# Designing a nanobody against IscU

Target, IscU: MDSGIEIEKTMSDLNDLYHQLIIDHGRNPRHFGRLEMPTHTHEGYNPLCGDRLTVFFQEKNGVITDARFEGSGCAISMASASLMMEALKGKSIQAAEILFSQFHDLVTGTKRETAQLGKLAVLAGVAEYPARVKCATLCWHTALAALHHNTTTLVKTE

Starting nanobody, numbered sequentially along the chain: QVQLQESGGGLVEAGGSLRLSCLGSGLTSSFASMGWFRQAPGKEREFVASIILSSGFTNYADSVKGRFTISRDNAKNTVYLQMSSLKPEDTAVYYCAGTTLSGDRVWGQGTQVTVSS

Co-folded model of the target and the binder:
Amino acid sequence: MDSGIEIEKTMSDLNDLYHQLIIDHGRNPRHFGRLEMPTHTHEGYNPLCGDRLTVFFQEKNGVITDARFEGSGCAISMASASLMMEALKGKSIQAAEILFSQFHDLVTGTKRETAQLGKLAVLAGVAEYPARVKCATLCWHTALAALHHNTTTLVKTE
Amino acid sequence: QVQLQESGGGLVEAGGSLRLSCLGSGLTSSFASMGWFRQAPGKEREFVASIILSSGFTNYADSVKGRFTISRDNAKNTVYLQMSSLKPEDTAVYYCAGTTLSGDRVWGQGTQVTVSS
Repeated sequence: MDSGIEIEKTMSDLNDLYHQLIIDHGRNPRHFGRLEMPTHTHEGYNPLCGDRLTVFFQEKNGVITDARFEGSGCAISMASASLMMEALKGKSIQAAEILFSQFHDLVTGTKRETAQLGKLAVLAGVAEYPARVKCATLCWHTALAALHHNTTTLVKTE
Repeated sequence: QVQLQESGGGLVEAGGSLRLSCLGSGLTSSFASMGWFRQAPGKEREFVASIILSSGFTNYADSVKGRFTISRDNAKNTVYLQMSSLKPEDTAVYYCAGTTLSGDRVWGQGTQVTVSS
């Protein structure tokens, strides 16, 4: 016979872990800073809450070999950016697009599957707060804009 | 195959100005970003400034912010470094660098900048 106290305590422990990971990444973002000579960069801005960030990527042969960001914002936007950079480093641009589609489904409540998201799953609770979806996705939209924008840059001599 | 050629270095008095140019050449390759590094005698090479060629986004080392300006002329395949309020500490060999769309780093041969007091 399950007690309501034991079930509630187990869910509280999981919520505490997710909350601590969000706080940690929000306060101590990984990959924070600029790249000196990036291949891609873009700014992102959420006018509703004032979140602002810039992303920087180094790409070689279709693979993201380095990733950094700087900026400021709410804990959710900063944690999402930090976790995103960890997840994107080493991935192809195509894999990054797939990962964003899966993350977007999670935070919008379209799907609840977390199996392929790793640490990004800590943001699953965003689906219950539609106003936070823009906070969680700003960095991802900014990253894809950066990665698509610079693939058309050409400087030629003849 | 892709090459960078600097010009515009020389001797200038403290407080003065100098403009460096970097001409990129190559058959069909292009740069995602270009920039400048410098190396003073006995010191490691350090970043100065960079620019993303498609967007014009610029980045500067803290030591040169407000004094140096990087710019580009995509039609001439050239990047410029306008240096103002020069100090003796700015004395160095200045190297142009580029990152290609394939992610490779290319270096120029360097140009000497000497700032006299």

All structures and binding outcomes here are predictions from computer models, not measurements.

## Mutant 1: F57L+S102Q

Problem: The binder's Phe57, in CDR2, rests against the target's Thr41, Thr54 and Phe56, while Ser102 in CDR3 grazes Glu59, Lys60 and Asn61. What does F57L+S102Q do?

Solution: The predicted effect is positive, and this mutant becomes the baseline. Leu57 keeps Thr41 and Phe56 but loses Thr54; Gln102 stays peripheral. A smaller hydrophobic group may suit this surface, though neither swap can be credited alone.

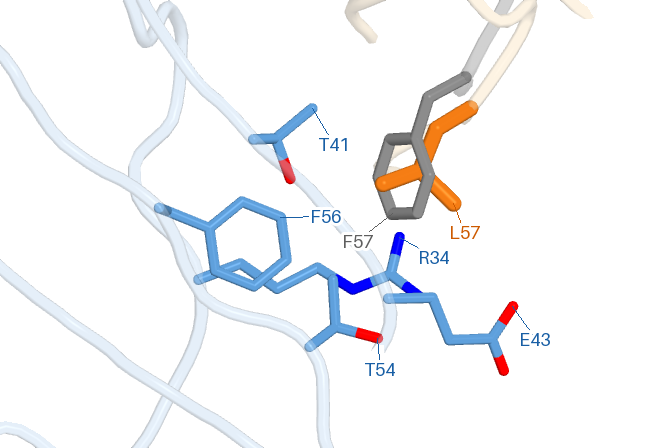
F57L near Thr41, Thr54 and Phe56, with the old side chain gray, the new one orange and target residues blue. Dashes in these pictures mark polar contacts in a single prediction; the discussion ignores those that don't recur across predictions.

## Mutant 2: T58I+G98S

Problem: Thr58 in CDR2 hydrogen-bonds through its backbone to the target's Arg34, and Gly98 in CDR3 brushes Met37. How does T58I+G98S fare?

Solution: The predicted effect is neutral, so the baseline stays. Both contacts survive, as a backbone bond often can when the side chain changes. The binder's Ile52 and Ala97 gain packing on Phe56 and Met37, while its Asn59 loses packing on Arg34.

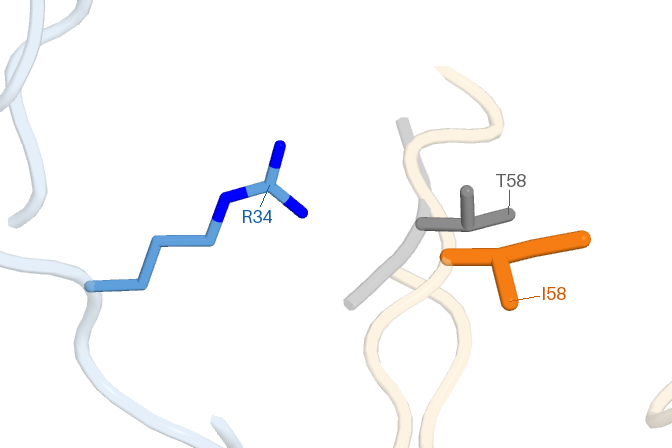
T58I beside the target's Arg34.

## Mutant 3: S33T+G35A

Problem: In CDR1, Ser33 lies against the target's Met37 and hydrogen-bonds to the Pro38 backbone, while Gly35 just reaches Met37. What follows from S33T+G35A?

Solution: The predicted effect is strongly negative, and no reliable binding pose emerges. Each swap adds only a methyl group. Position 35 may have no room for one, but this pair cannot establish that.

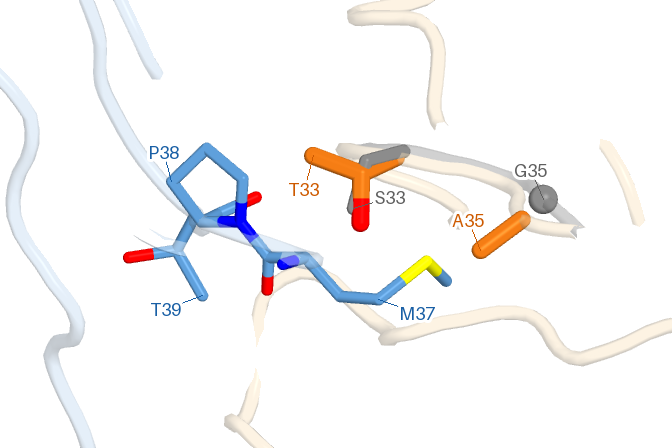
S33T+G35A overlaid on the baseline pose, near the target's Met37, Pro38 and Thr39.

## Mutant 4: S50T+S54Y

Problem: In CDR2, Ser50 hydrogen-bonds to the backbone of the target's Glu36, and Ser54 touches Thr153. What happens with S50T+S54Y?

Solution: A large negative effect is predicted, with the nanobody's placement left uncertain. Threonine's methyl could disturb the Glu36 bond, or the tyrosine could be hard to accommodate.

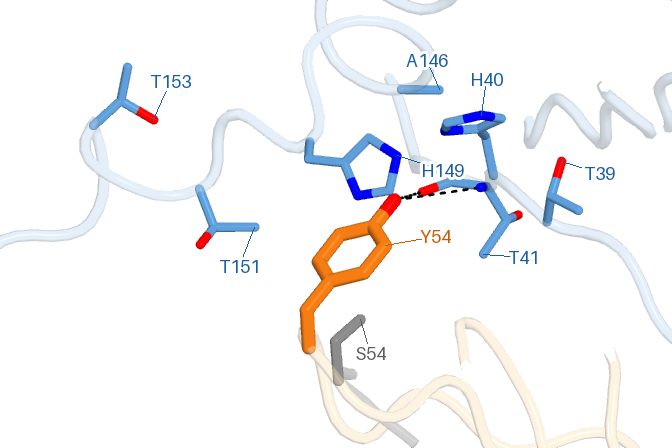
S54Y near the target's His40, His149, Thr151 and Thr153.

## Mutant 5: N59I+L101I

Problem: Asn59 in CDR2 sits against the target's Arg34, and Leu101 in CDR3 against Thr153. Does N59I+L101I change anything?

Solution: Predicted binding is about the same, and neither swap is kept. Ile59 extends its packing from Arg34 to Pro38 and Phe56, whereas Ile101 has no lasting contact. Gain and loss may cancel.

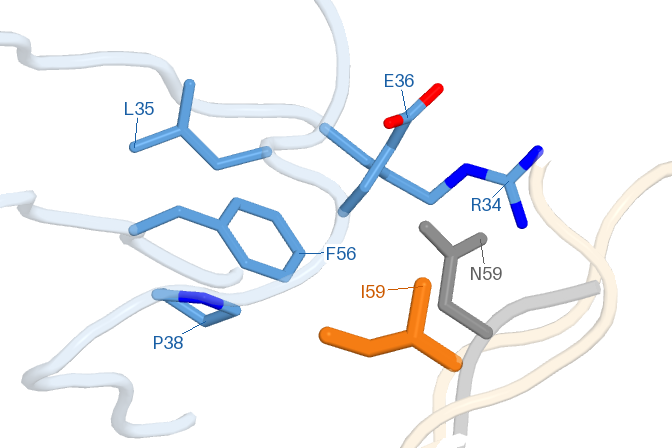
N59I among the target's Arg34, Pro38 and Phe56.

## Mutant 6: G35L+L101T

Problem: The binder's Gly35 skims the target's Met37, and Leu101 leans on Thr153. What comes of G35L+L101T?

Solution: The prediction is sharply negative, with no dependable pose. Mutant 5 lost the Thr153 contact without overall harm, so suspicion falls on Leu35. Both mutants that give position 35 a side chain fare badly, suggesting tight space, though neither isolates it.

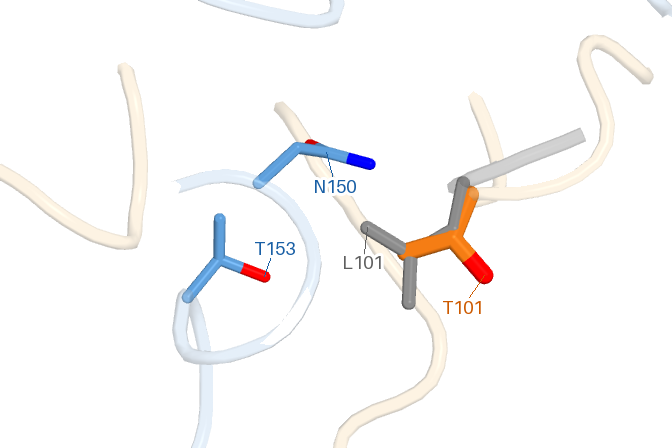
L101T overlaid on the baseline pose, near the target's Asn150 and Thr153.

## Mutant 7: D104E

Problem: Asp104 in CDR3 forms a salt bridge with the target's Lys60. How does D104E, one carbon longer, compare?

Solution: Here the predicted effect is negative. Glu104 keeps the salt bridge, but the binder's Thr99 loses its hydrogen bond to the Met37 backbone. Fitting in the longer acid probably nudges CDR3, so length matters as well as charge.

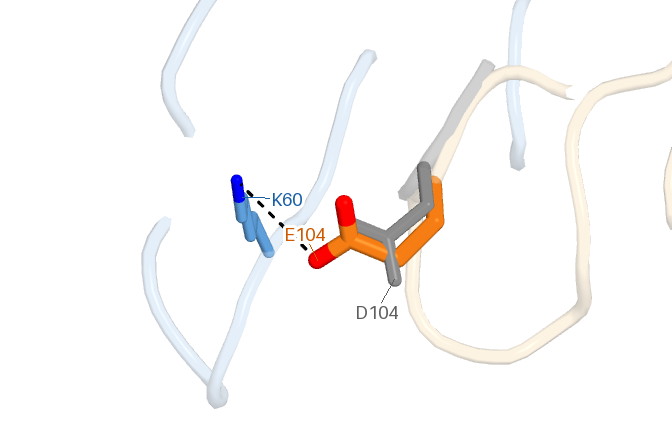
D104E with the target's Lys60.

## Mutant 8: S33A+G103V

Problem: The binder's Ser33 engages the target's Met37 and Pro38 backbone, and Gly103 in CDR3 lightly meets Thr39, Gln58, Glu59 and Lys60. Where does S33A+G103V lead?

Solution: The effect is predicted to be very negative. Ala33 has no hydroxyl to bond with Pro38, and Val103 makes no stable contact. The pose shifts: the binder's Ala97 and Leu101 find new contacts, but Thr99 loses its Met37 bond and Asn59 its Arg34 packing. Either the missing hydroxyl or a stiffer CDR3 could be responsible.

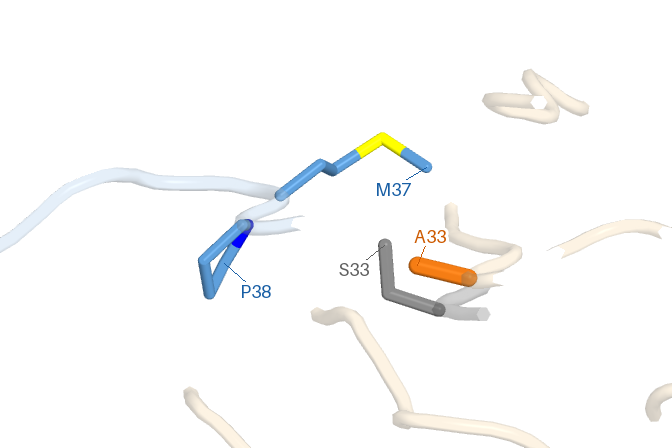
S33A beside the target's Met37 and Pro38.

## Mutant 9: S54H

Problem: The binder's Ser54 contacts Thr153, near the target's C-terminus. What does S54H bring?

Solution: The predicted effect is neutral, and serine stays. His54 finds no consistent partner, which suggests the Thr153 contact contributes little.

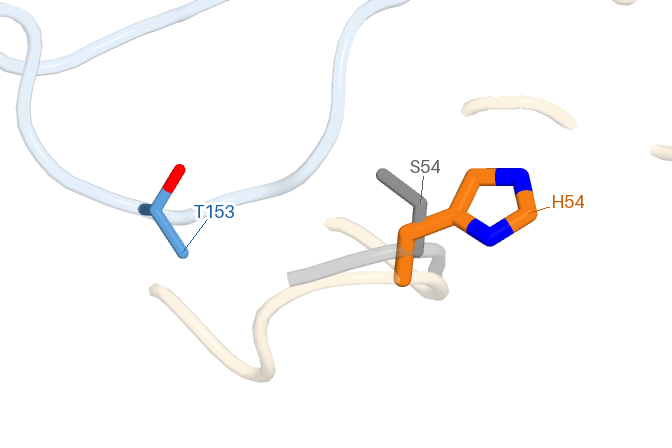
S54H near the target's Thr153.

## Mutant 10: S33T+I52M

Problem: The binder's Ser33 touches the target's Met37 and bonds to the Pro38 backbone, while Ile52 in CDR2 covers Pro38 and Thr41. What is the result of S33T+I52M?

Solution: The prediction is positive, giving a new baseline. Thr33 retains the hydroxyl and both contacts, and Met52 covers the same two residues, so the contacts don't explain the gain. With Thr33 tolerated here, G35A looks the likelier cause of mutant 3's drop.

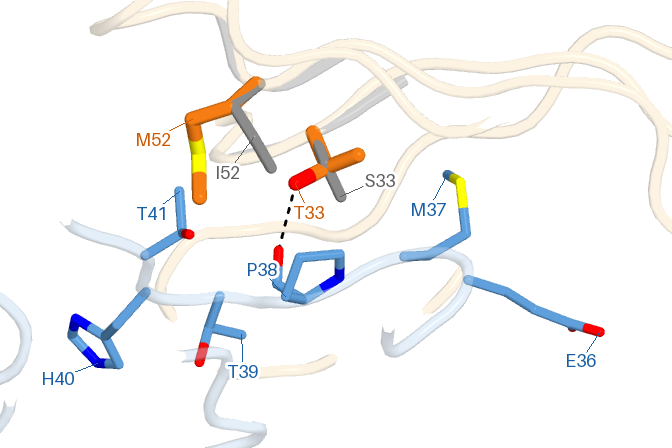
S33T+I52M along the target's Met37, Pro38 and Thr41.

## Mutant 11: T33W+T99Y

Problem: Thr33 in CDR1 and Thr99 in CDR3 hydrogen-bond to the target's backbone at Pro38 and Met37, respectively. How does T33W+T99Y do?

Solution: A strongly negative effect is predicted, and the model settles on no clear pose. Large rings are unlikely to reproduce the bonds of short hydroxyl side chains held close to a backbone.

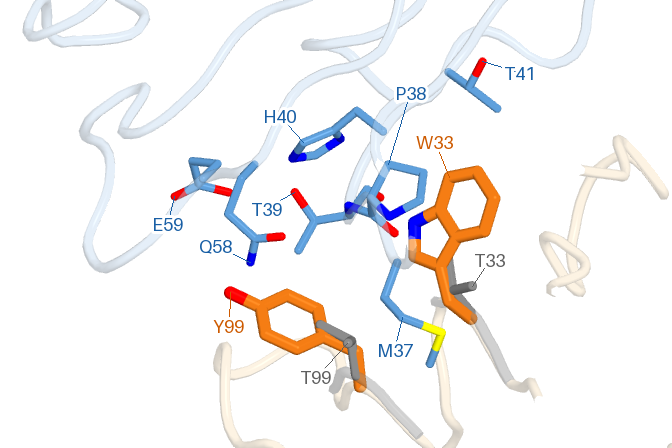
T33W+T99Y overlaid on the baseline pose, near the target's Met37, Pro38 and Thr39.

## Mutant 12: L57Y+T99L

Problem: The binder's Leu57 rests on the target's Thr41 and Phe56, and Thr99 bonds to the Met37 backbone. What about L57Y+T99L?

Solution: The predicted effect is heavily negative, without a trustworthy pose. Position 57 held an aromatic ring at the start, so Leu99, whose side chain cannot hydrogen-bond, is the likelier cause.

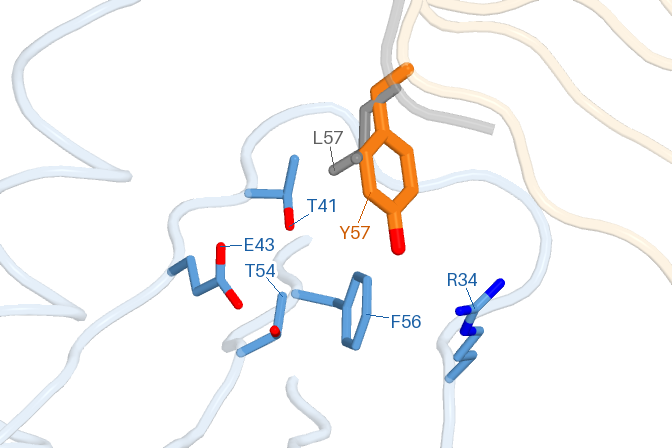
L57Y near the target's Thr41, Glu43, Thr54 and Phe56.

## Mutant 13: T33L+M52I

Problem: The binder's Thr33 meets the target's Met37 and Pro38, and Met52 lies over Pro38 and Thr41. What does T33L+M52I produce?

Solution: The predicted outcome is strongly negative, and the pose is unresolved. Ile52 was compatible with earlier baselines, which points to Leu33 being too bulky or lacking the hydroxyl.

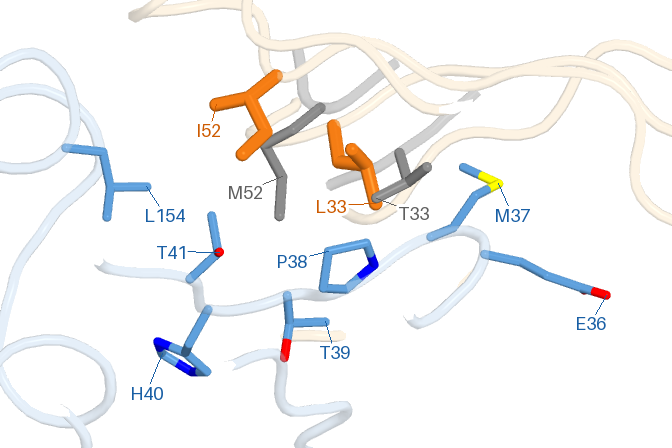
T33L+M52I near the target's Met37, Pro38 and Thr41.

## Mutant 14: T33Y

Problem: The binder's Thr33 bonds to the target's Pro38 backbone and nestles against Met37. How does T33Y, which also carries a hydroxyl, perform?

Solution: This swap alone has a large negative predicted effect and yields no credible pose. Tyrosine's hydroxyl sits at the far end of a ring, probably well beyond where the bond needs it.

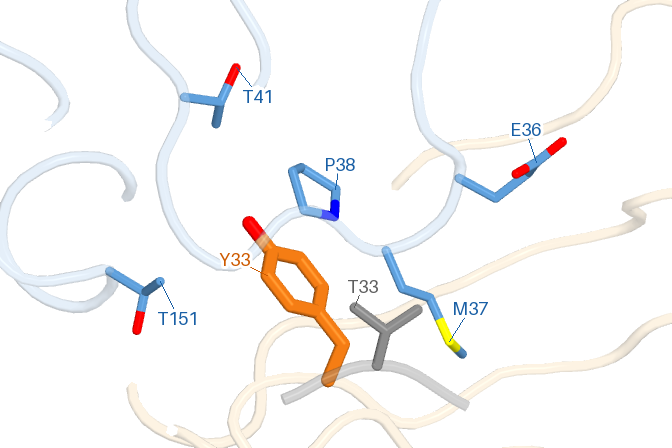
T33Y near the target's Glu36, Met37 and Pro38.

## Mutant 15: L53W

Problem: Leu53 in CDR2 has no regular contact with the target. Does L53W make a difference?

Solution: The predicted effect is neutral, leaving the baseline in place. Trp53 doesn't engage the target either, so its bulk seems to go unused. Nearby, the binder's Thr33 gains packing on Pro38 and Leu57 loses Thr41.

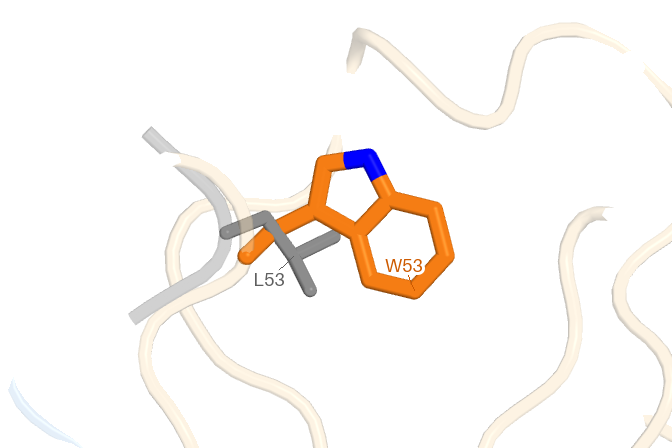
L53W, with no target residue close enough to be drawn.

## Mutant 16: M52H

Problem: The binder's Met52 lies against the target's Pro38 and Thr41. What does M52H do there?

Solution: The predicted effect is positive, and the baseline takes on His52. It keeps Thr41 and trades the Pro38 packing for a hydrogen bond to the Thr39 backbone. The binder's Leu57 also reaches Glu43, and Asn59 bonds to Arg34. Histidine likely helps by both packing and satisfying a backbone polar group, which methionine and isoleucine did not do.

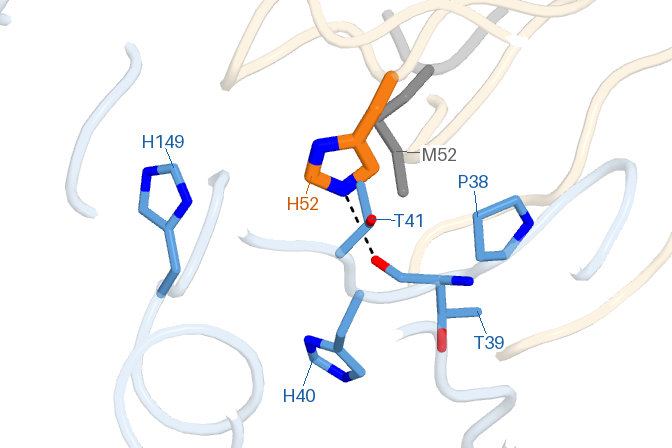
M52H beside the target's Pro38, Thr39 and Thr41.

## Mutant 17: T33I

Problem: The binder's Thr33 contacts the target's Met37 and hydrogen-bonds to Pro38. What happens with T33I, which shares threonine's branching?

Solution: The prediction is strongly negative, with no convincing pose. Isoleucine puts an ethyl group where the hydroxyl was, so similar shape is apparently not enough.

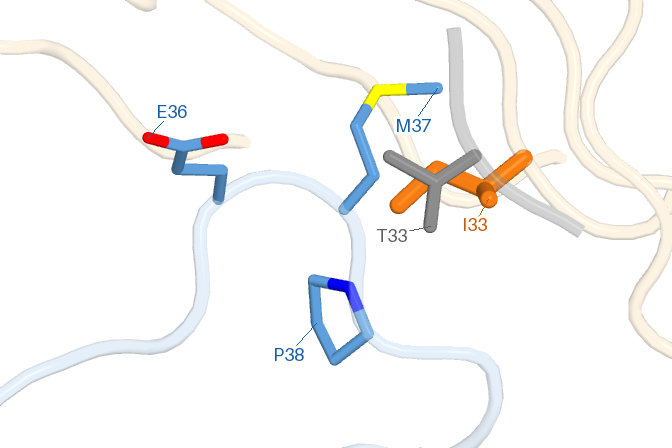
T33I near the target's Glu36, Met37 and Pro38.

## The resulting design

Mutant 16 is the best overall, carrying S33T+I52H+F57L+S102Q relative to the start. Its predicted binding is far better than the original's, with moderate confidence in the modeled interface.

Final sequence: QVQLQESGGGLVEAGGSLRLSCLGSGLTSSFATMGWFRQAPGKEREFVASIHLSSGLTNYADSVKGRFTISRDNAKNTVYLQMSSLKPEDTAVYYCAGTTLQGDRVWGQGTQVTVSS

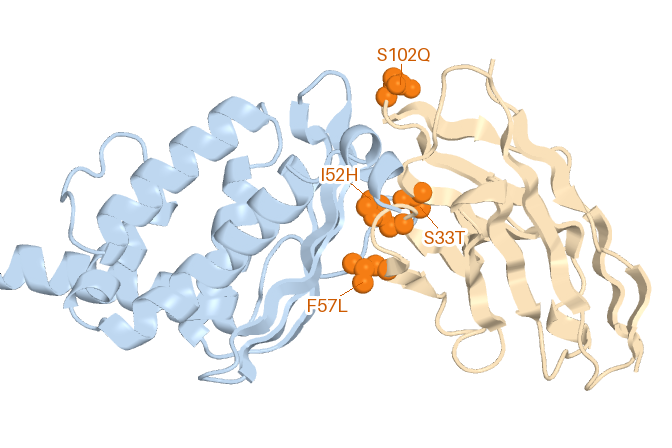
The final complex, with the target pale blue, the binder pale orange and side chains that differ from the start as orange spheres.

## What IscU wants from a binder

The predictions favor a binder that follows the target from Arg34 to Thr41 and hydrogen-bonds to its backbone. The binder's Asn59 bonds to Leu35, Ser50 to Glu36, Thr99 to Met37, Thr33 to Pro38 and His52 to Thr39. Position 33 has the clearest preference, for a short hydroxyl side chain, and histidine is the best residue tried at 52. Ser50 and Thr99 look worth keeping, though they were changed only in pairs.

Around these bonds, the binder's Phe37 and Arg105 pack on Met37, Phe47 on Glu36, and Leu57 on Thr41 through Glu43. Its Asp62 pairs with Arg34 and its Asp104 with Lys60, where the shorter acid is favored.

The models argue against bulky or purely hydrophobic residues at binder position 33 and, less directly, against replacing Thr99 or Gly35. The larger side chains tried alone at 53 and 54 bring no predicted benefit.